The target is a TonB-dependent receptor domain-containing protein from Campylobacter showae. The site is a patch of loops and neighboring strands, where a nanobody meets a mix of aromatic, aliphatic and charged side chains.

Target sequence: MSFFSRQNVFDKLILSQSYAYVNATIKKGDNAGKEVPYVSKHKFIFGADYEIVSDLHLFADYKFYSKKKDLNYDDISSRSIVDVGVSYKFKNGFGITGGVKNLFNKKYYDYQGKNSQTGIYEYSPANERNYYVEFKYTY

Starting nanobody: EVQLVESGGGLVQAGGSLRLSCAASGSTFNPLFIGWYRQAPGKQRVVVASIIGGYSTDYSNSVKGRFTISRDNAKNTVYLQMNSLKPEDTAVYYCWLITRRGDEYWGQGTQVTVSS

Computed backbone of the complex, before any changes:
């Protein structure tokens, strides 16, 4: 189950909210009926994108993950992950975006959800704080 | 279906080394989680080492620096290299995985005994 909502505030600020609920359980084996480890049942994402000056944007995402279980079924507390970035779009169609993922360097394992085409659960490992630059060209 | 077969257990003196192997057969070898648990006599089965998402490794504090988990995707095999073994490492070691479809599989277990 998931929700998404987006607001444009005074043409310079875009706010977004999404919520996902995941009930992932082990289907068979000794731990059948128990939750899949490292899966948070509740995930909130709050995003903000602010146009500082024309074509220059500052953005941030706040991601909240509820409690989950480790591989011994001990509790892992809730986590908050913050990403920030800046982007600029040149009028010739070239753009540049740079930022910091996991700004506060929280360690976690990230459950990516269920693939809607295959019906299988997908997982990607949590990265420590990292930095990126992207280049985009549209002609 | 996935079948897991452990090998490499045995008796070894303290300070010695063993390498455990776990061959996976059946389904595509791309698990969500794969790793090793151990169960000492009278104790709960606990995780020793794991590979999460195919490339993130994690170890229990009691084995960090002594044990190394690795995998060979061509052979559908995961390994546990155990160095500097201690009598406290004596246990049945189980290979374990959870598939990306949410199915859990366990191997039959292999005994590791470390004598002082």
């Amino acid at each position: 189950m998931s929700f998404f909502s987006r607001q444009n505030v005074f043409d310079k600020l875009i706010l977004s909210q999404s919520y996902a609920y995941v009930n992932a359980t082990i289907k068979k084996g000794d731990n059948a009926g128990k939750e899949v480890p490292y899966v948070s049942k509740h995930k909130f994402i709050f995003g903000a994108d602010y146009e500082i000056v024309s074509d220059l944007h500052l953005f941030a995402d706040y991601k909240f993950y509820s409690k989950k279980k480790d591989l011994n079924y001990d509790d892992i507390s809730s986590r908050s992950i913050v990403d920030v970035g800046v982007s600029y779009k040149f009028k010739n169609g070239f753009g540049i975006t740079g930022g910091v993922k996991n700004l506060f360097n929280k360690k976690y394992y990230d459950y990516q959800g269920k693939n809607s085409q295959t019906g299988i659960y997908e997982y990607s490992p949590a990265n420590e704080r990292n930095y990126y630059v992207e280049f985009k060209y549209t002609y | 279906e996935v079948q897991l077969v452990e090998s490499g257990g045995g008796l070894v003196q303290a300070g010695g080394s063993l390498r455990l192997s776990c061959a996976a057969s059946g389904s595509t070898f791309n698990p969500l989680f794969i790793g090793w648990y151990r169960q000492a006599p009278g104790k709960q089965r606990v995780v020793v080492a794991s590979i999460i998402g195919g490339y993130s490794t994690d170890y229990s504090n009691s084995v960090k620096g002594r044990f190394t988990i690795s995998r060979d995707n061509a052979k559908n095999t995961v390994y546990l290299q155990m160095n500097s073994l201690k009598p406290e490492d004596t246990a049945v070691y189980y290979c374990w995985l959870i598939t990306r479809r949410g199915d859990e599989y366990w191997g039959q277990g292999t005994q590791v005994t470390v004598s002082s």

All structures and outcomes here are computed predictions, not measurements. Numbering runs sequentially along each chain, without an antibody scheme.

At the start, the nanobody's third binding loop, CDR3, pairs backbone to backbone with target K27 and K28, while CDR1 and CDR2 cover target P37, Y38 and Y123. Every substitution is made in the nanobody, on the best design so far: the baseline.

## Design 1: F33 and I52

Q: F33 rests on target P37, Y38 and L71, and I52 on target Y38, Y109 and Y123. If the baseline acquires F33→V/I52→M, which way does predicted binding move?

A: Sharply downward, with no reliable pose. Valine may be too small to replace the ring, though methionine could share the blame.

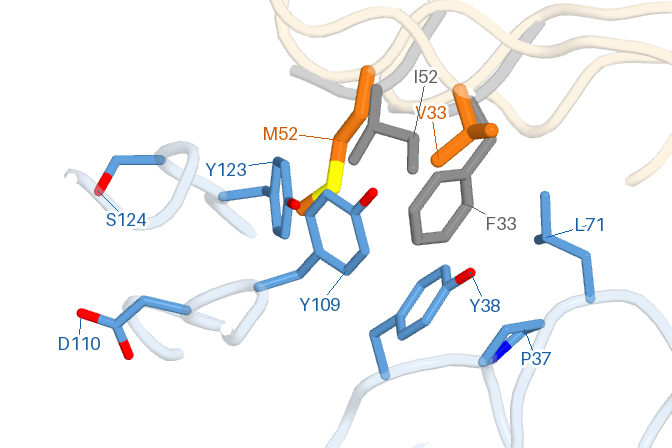
F33→V/I52→M on the baseline pose near target P37, Y38 and L71, with old side chains gray, new ones orange and target residues blue. Here and below, any dashes link polar atoms that lie close in one sampled model; the text follows the consensus of the predictions, so the two can differ.

## Design 2: S50 and CDR3

Q: S50 grazes target L71, I98 touches target I26, and the backbones of R100 and R101 hydrogen-bond to target Y121 and K27. After S50→Y/I98→N/R100→K/R101→Q, does the nanobody bind more or less avidly?

A: Much less avidly, the model suggests, and its placement is uncertain. A polar asparagine beside greasy target I26 is one plausible cost.

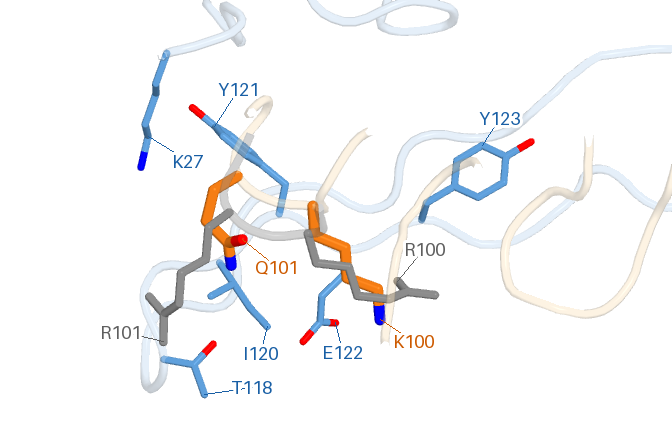
R100→K/R101→Q on the baseline pose near target K27, I120 and Y121.

## Design 3: D58 and I98

Q: D58 brushes target Y38, and I98 leans on target I26. Is D58→K/I98→R harmful or helpful?

A: Very harmful, by prediction. No dependable pose emerges, but arginine's charge probably suits a hydrophobic contact poorly.

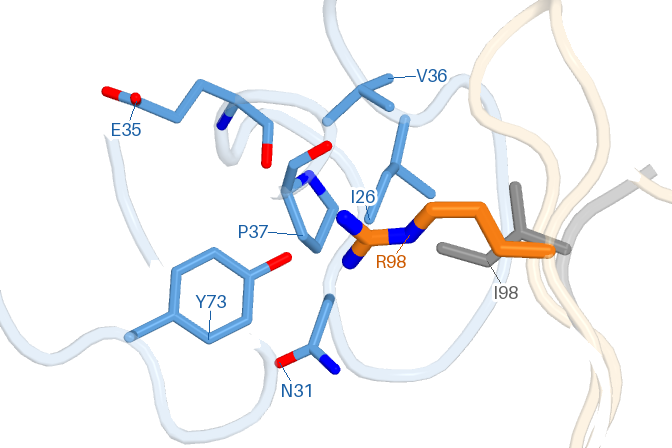
I98→R on the baseline pose near target I26, V36 and P37.

## Design 4: CDR2, W96 and E104

Q: G53 skims target Y123, S56 meets target Y109, W96 covers target L71, and E104 hydrogen-bonds to target K28, D30 and N31. Does the G53→P/S56→N/W96→R/E104→D variant hold on as well as before?

A: No, its predicted hold is far weaker and its pose unresolved. Arginine may sacrifice hydrophobic packing, and the shorter aspartate may miss glutamate's partners.

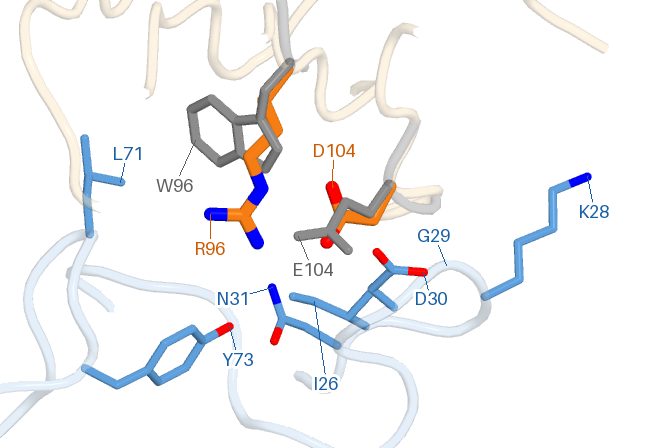
W96→R/E104→D on the baseline pose near target D30, N31 and L71.

## Design 5: CDR2, R100 and D103

Q: G53 and D58 just reach target Y123 and Y38, while R100 and D103 lie against target I120 and K28. Is G53→L/D58→W/R100→H/D103→T tolerated without loss of affinity?

A: No, predicted affinity falls steeply. Added bulk in CDR2 might crowd the interface, but there is no trustworthy pose to check.

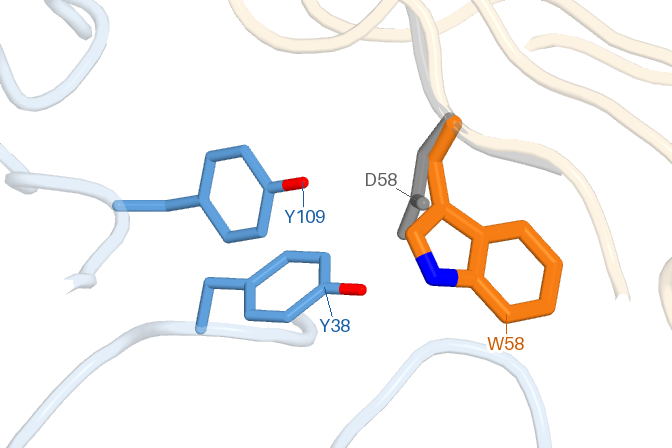
D58→W on the baseline pose near target Y38 and Y109.

## Design 6: L32 and Y105

Q: L32 touches target Y123, and Y105 touches target K28. Where would L32→V/Y105→F send binding?

A: Downward, the model predicts. Both substitutions are conservative, and the uncertain pose leaves the loss unexplained.

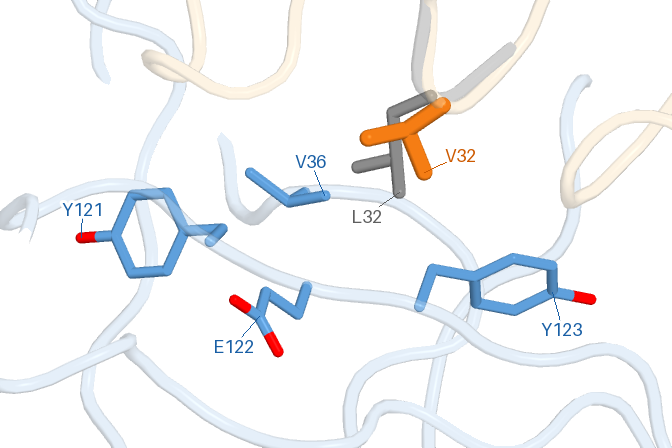
L32→V on the baseline pose near target V36 and Y123.

## Design 7: L32 and E104

Q: L32 sits against target Y123, and E104 bonds to the target loop at D30 and N31. Is binding more or less avid after L32→H/E104→Y?

A: Far less, as modelled, with no settled pose. Tyrosine probably cannot reproduce the carboxylate's hydrogen bonds.

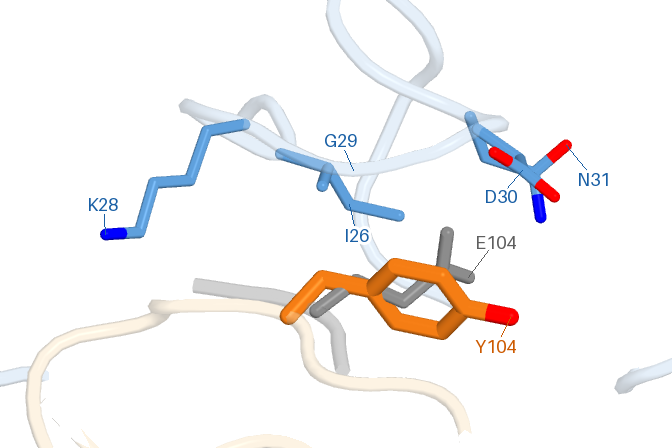
E104→Y on the baseline pose near target K28, D30 and N31.

## Design 8: F33 and CDR2

Q: F33 covers target P37, Y38 and L71, Y55 and S56 meet target P125 and Y109, and D58 grazes target Y38. Does F33→Y/Y55→K/S56→N/D58→T help or harm?

A: It does considerable harm in the prediction. Without a credible pose, no single cause stands out.

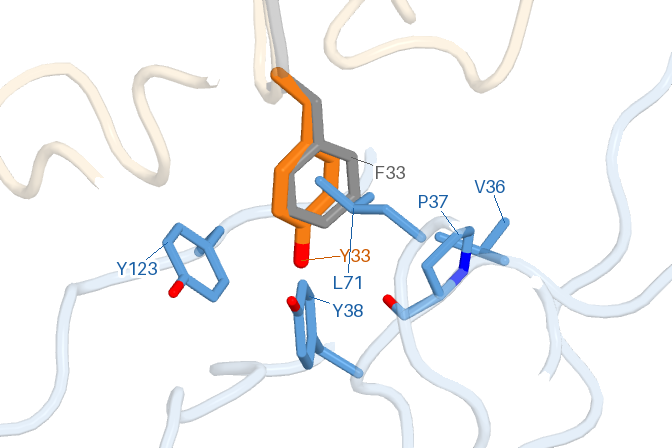
F33→Y on the baseline pose near target P37, Y38 and L71.

## Design 9: I98 and R100

Q: I98 contacts target I26, while R100 touches target I120 and pairs backbones with target Y121. Does I98→V/R100→Y keep the same hold?

A: No, it is expected to hold less well. The pose is unclear, though valine may fill less of the space beside target I26.

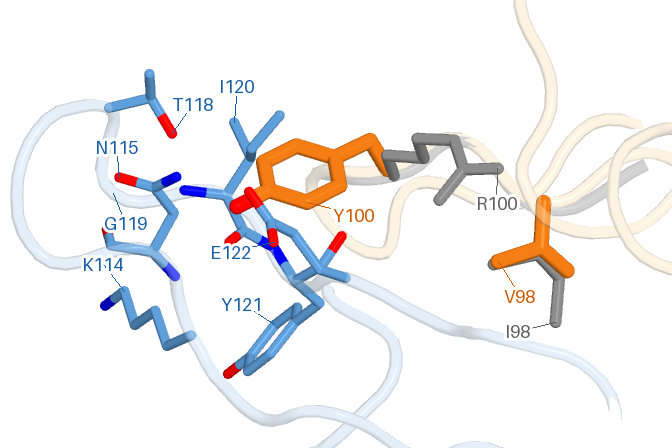
I98→V/R100→Y on the baseline pose near target I120 and Y121.

## Design 10: F33 and Y55

Q: F33 lies over target P37, Y38 and L71, and Y55 over target P125. Does affinity survive F33→H/Y55→V?

A: Yes, predicted affinity even improves, making this the baseline. H33 hydrogen-bonds to the backbone of target P37 and packs against target P37 and Y123, while V55 has no lasting contact. I52 also reaches target L71, and D58 bonds to target Y38. Histidine may help by combining a flat ring with a polar nitrogen, though its effect is not isolated.

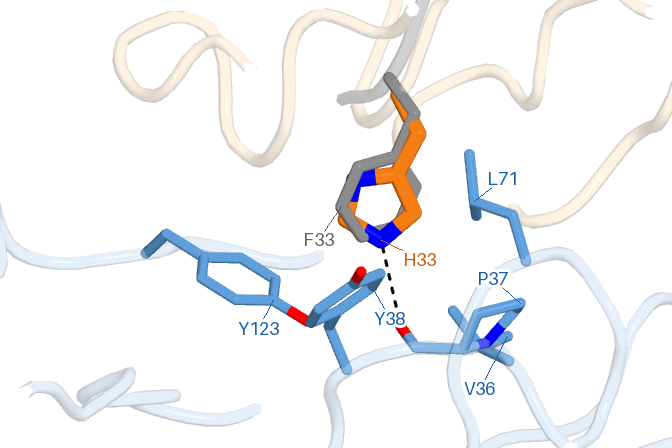
F33→H near target P37, Y38 and Y123.

## Design 11: H33 and CDR3

Q: H33 bonds to target P37 and E104 to target K28, D30 and N31, while W96 and Y105 touch target L71 and K28. Which way would H33→W/W96→M/E104→Q/Y105→D move binding?

A: Far downward, by prediction, leaving no reliable pose. Tryptophan may be too large for histidine's spot, and neutral glutamine may accept hydrogen bonds less strongly.

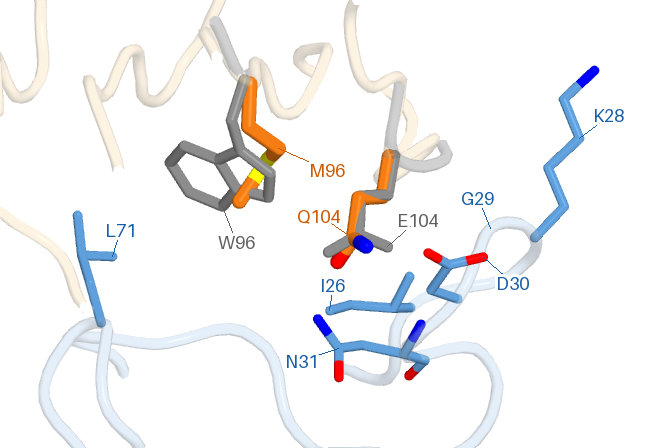
W96→M/E104→Q on the baseline pose near target D30, N31 and L71.

## Design 12: S50 and R101

Q: S50 skims target L71, while R101 hydrogen-bonds to target K27 and T118 and touches target I120. After S50→I/R101→Y, is binding tighter or looser?

A: Much looser, the model suggests, and the placement is doubtful. Losing arginine's bond to the backbone of target T118 could contribute, as could crowding by isoleucine.

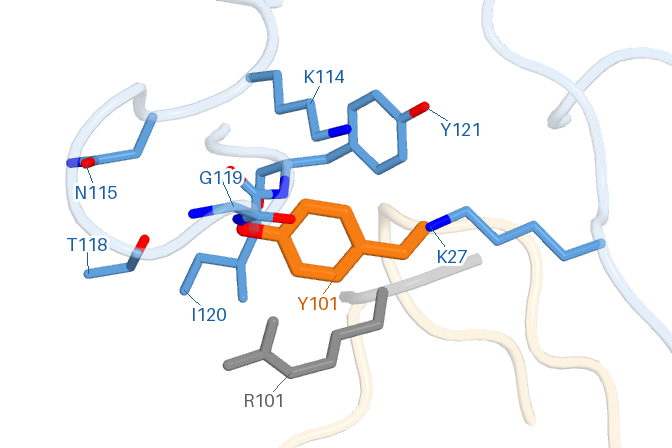
R101→Y on the baseline pose near target K27, T118 and I120.

## Design 13: I52 and D58

Q: I52 nestles among target Y38, L71 and Y109, and D58 hydrogen-bonds to target Y38. Is I52→M/D58→M harmful or helpful?

A: Strongly harmful, as computed, with no convincing pose. Design 1 also contains I52→M, hinting that this position prefers a branched side chain.

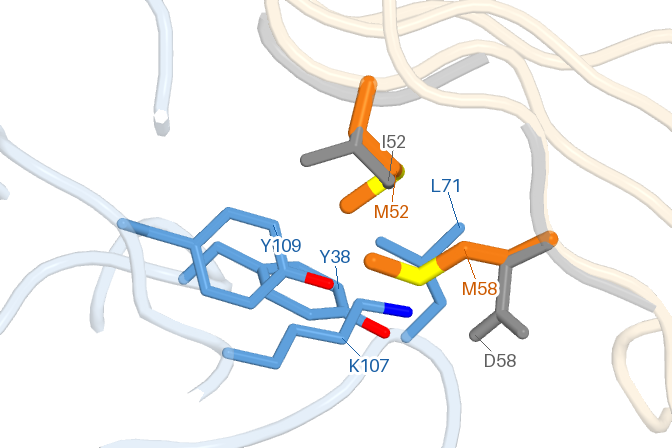
I52→M/D58→M on the baseline pose near target Y38, L71 and Y109.

## Design 14: I98 and G102

Q: I98 touches target I26 and P37, and G102 pairs backbones with target K27. Does the I98→L/G102→Y variant hold on as well?

A: Yes, and even better in the model, so it becomes the baseline. L98 contacts target I26 and V36. Y102 keeps the backbone bond and adds packing against target A24 and V36. Covering this hydrophobic patch plausibly outweighs the hydrogen bonds lost from D58 to target Y38 and from R100 to target Y121.

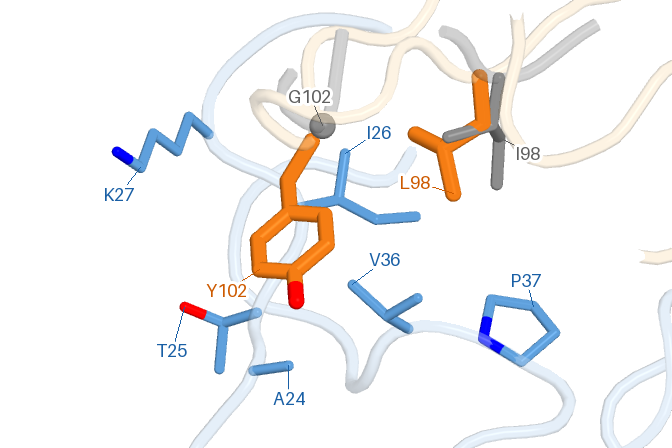
I98→L/G102→Y near target A24, I26, K27 and V36.

## Design 15: F29 and D58

Q: F29 has no persistent target contact, and D58 now only brushes target Y38. Is F29→S/D58→G tolerated?

A: Yes, with predicted affinity about unchanged, and the baseline stays. Neither new residue engages the target steadily, suggesting that both positions are peripheral here.

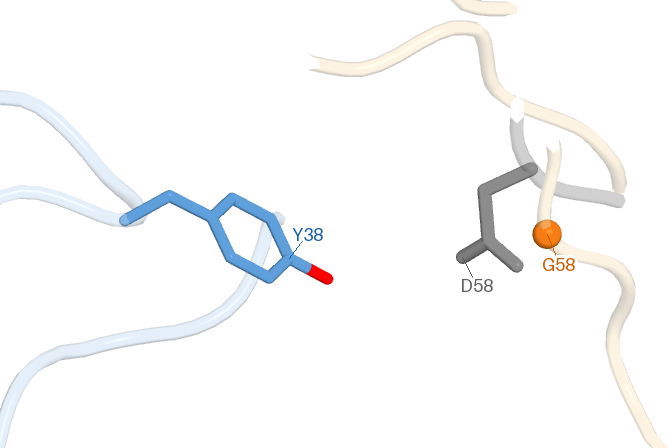
D58→G near target Y38.

## Design 16: CDR2, R101 and D103

Q: T57 and Y59 lack stable target contacts, R101 grazes target K27, and D103 touches target K28. With T57→I/Y59→W/R101→D/D103→Y, where does predicted binding go?

A: Upward, and this becomes the baseline. The pose shifts: I57 and V55 meet target Y111, W59 lies against target L71, Q112 and G113, and Y103 spans target K27 and K28. D101 still only grazes target K27.

In the framework, S60 and N61 gain contacts with target N115 and E122, while Y37 and V47 lose hydrogen bonds to target L71 and N72. Broader hydrophobic packing probably explains the gain, but no substitution can be credited alone.

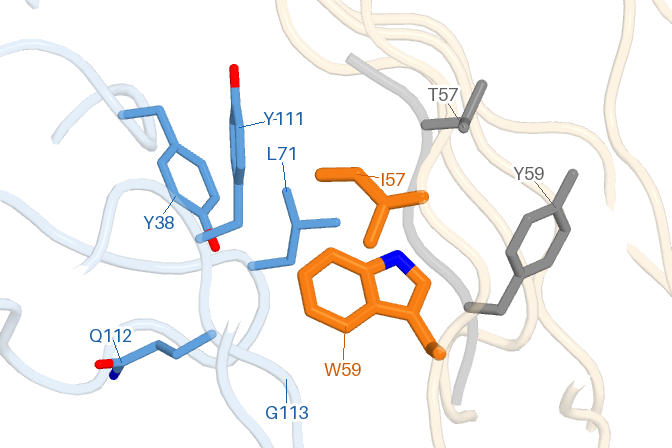
T57→I/Y59→W near target L71, Y111 and Q112, with the old binder laid onto the new pose.

## Design 17: I52 and I57

Q: I52 contacts target Y38, L71 and Y111, and I57 also touches target Y111. After I52→V/I57→L, is binding more or less avid?

A: Apparently neither: predicted binding is about level, so the baseline stands. Both positions keep their partners, probably because similar aliphatic side chains fit. W59 gains target S124, while S60 loses its packing with target N115 and N61 its backbone bond to target E122.

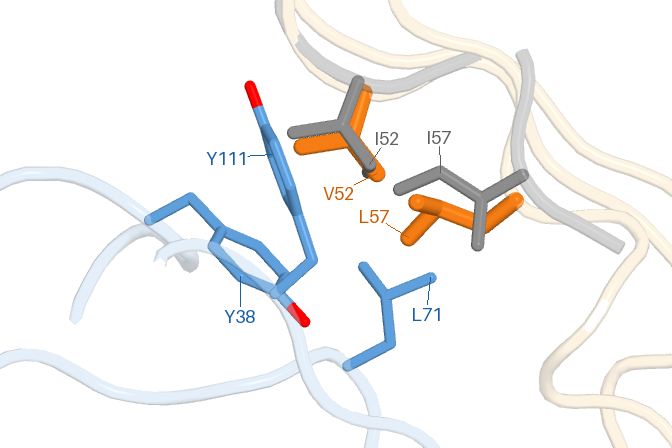
I52→V/I57→L near target Y38, L71 and Y111.

## What this target wants

Design 16 is the best overall, carrying forward the substitutions from designs 10 and 14. It is predicted to bind far better than the start, with moderate confidence in its interface.

Final nanobody: EVQLVESGGGLVQAGGSLRLSCAASGSTFNPLHIGWYRQAPGKQRVVVASIIGGVSIDWSNSVKGRFTISRDNAKNTVYLQMNSLKPEDTAVYYCWLLTRDYYEYWGQGTQVTVSS

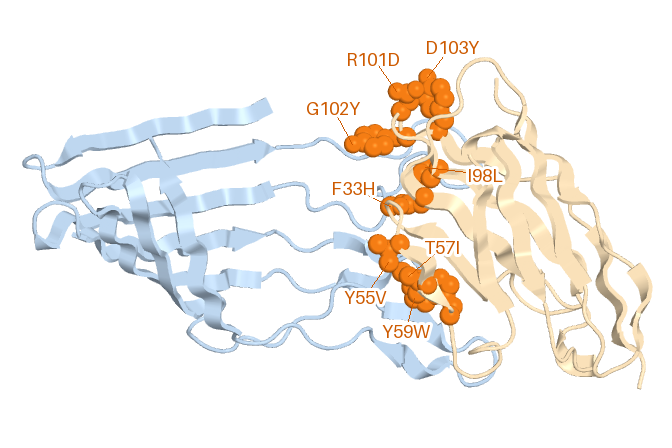
The final complex, with the target pale blue, the binder pale orange and side chains that differ from the start as orange spheres.

In CDR3, the predictions favor backbone pairing with target K27 and K28, aromatic rings at 102 and 103, an aliphatic residue at 98 against target I26, and W96 on target L71. They also favor keeping E104 for its hydrogen bonds to target D30 and N31.

In the other loops, they favor histidine at 33 beside target P37, branched hydrophobic residues at 52 and 57 around target Y111, and tryptophan at 59 against target L71, Q112 and G113.

They disfavor polar or charged residues at 98, methionine at 52, valine or larger rings at 33, and replacing W96 or E104. These substitutions always come with others, so each warning is an inference.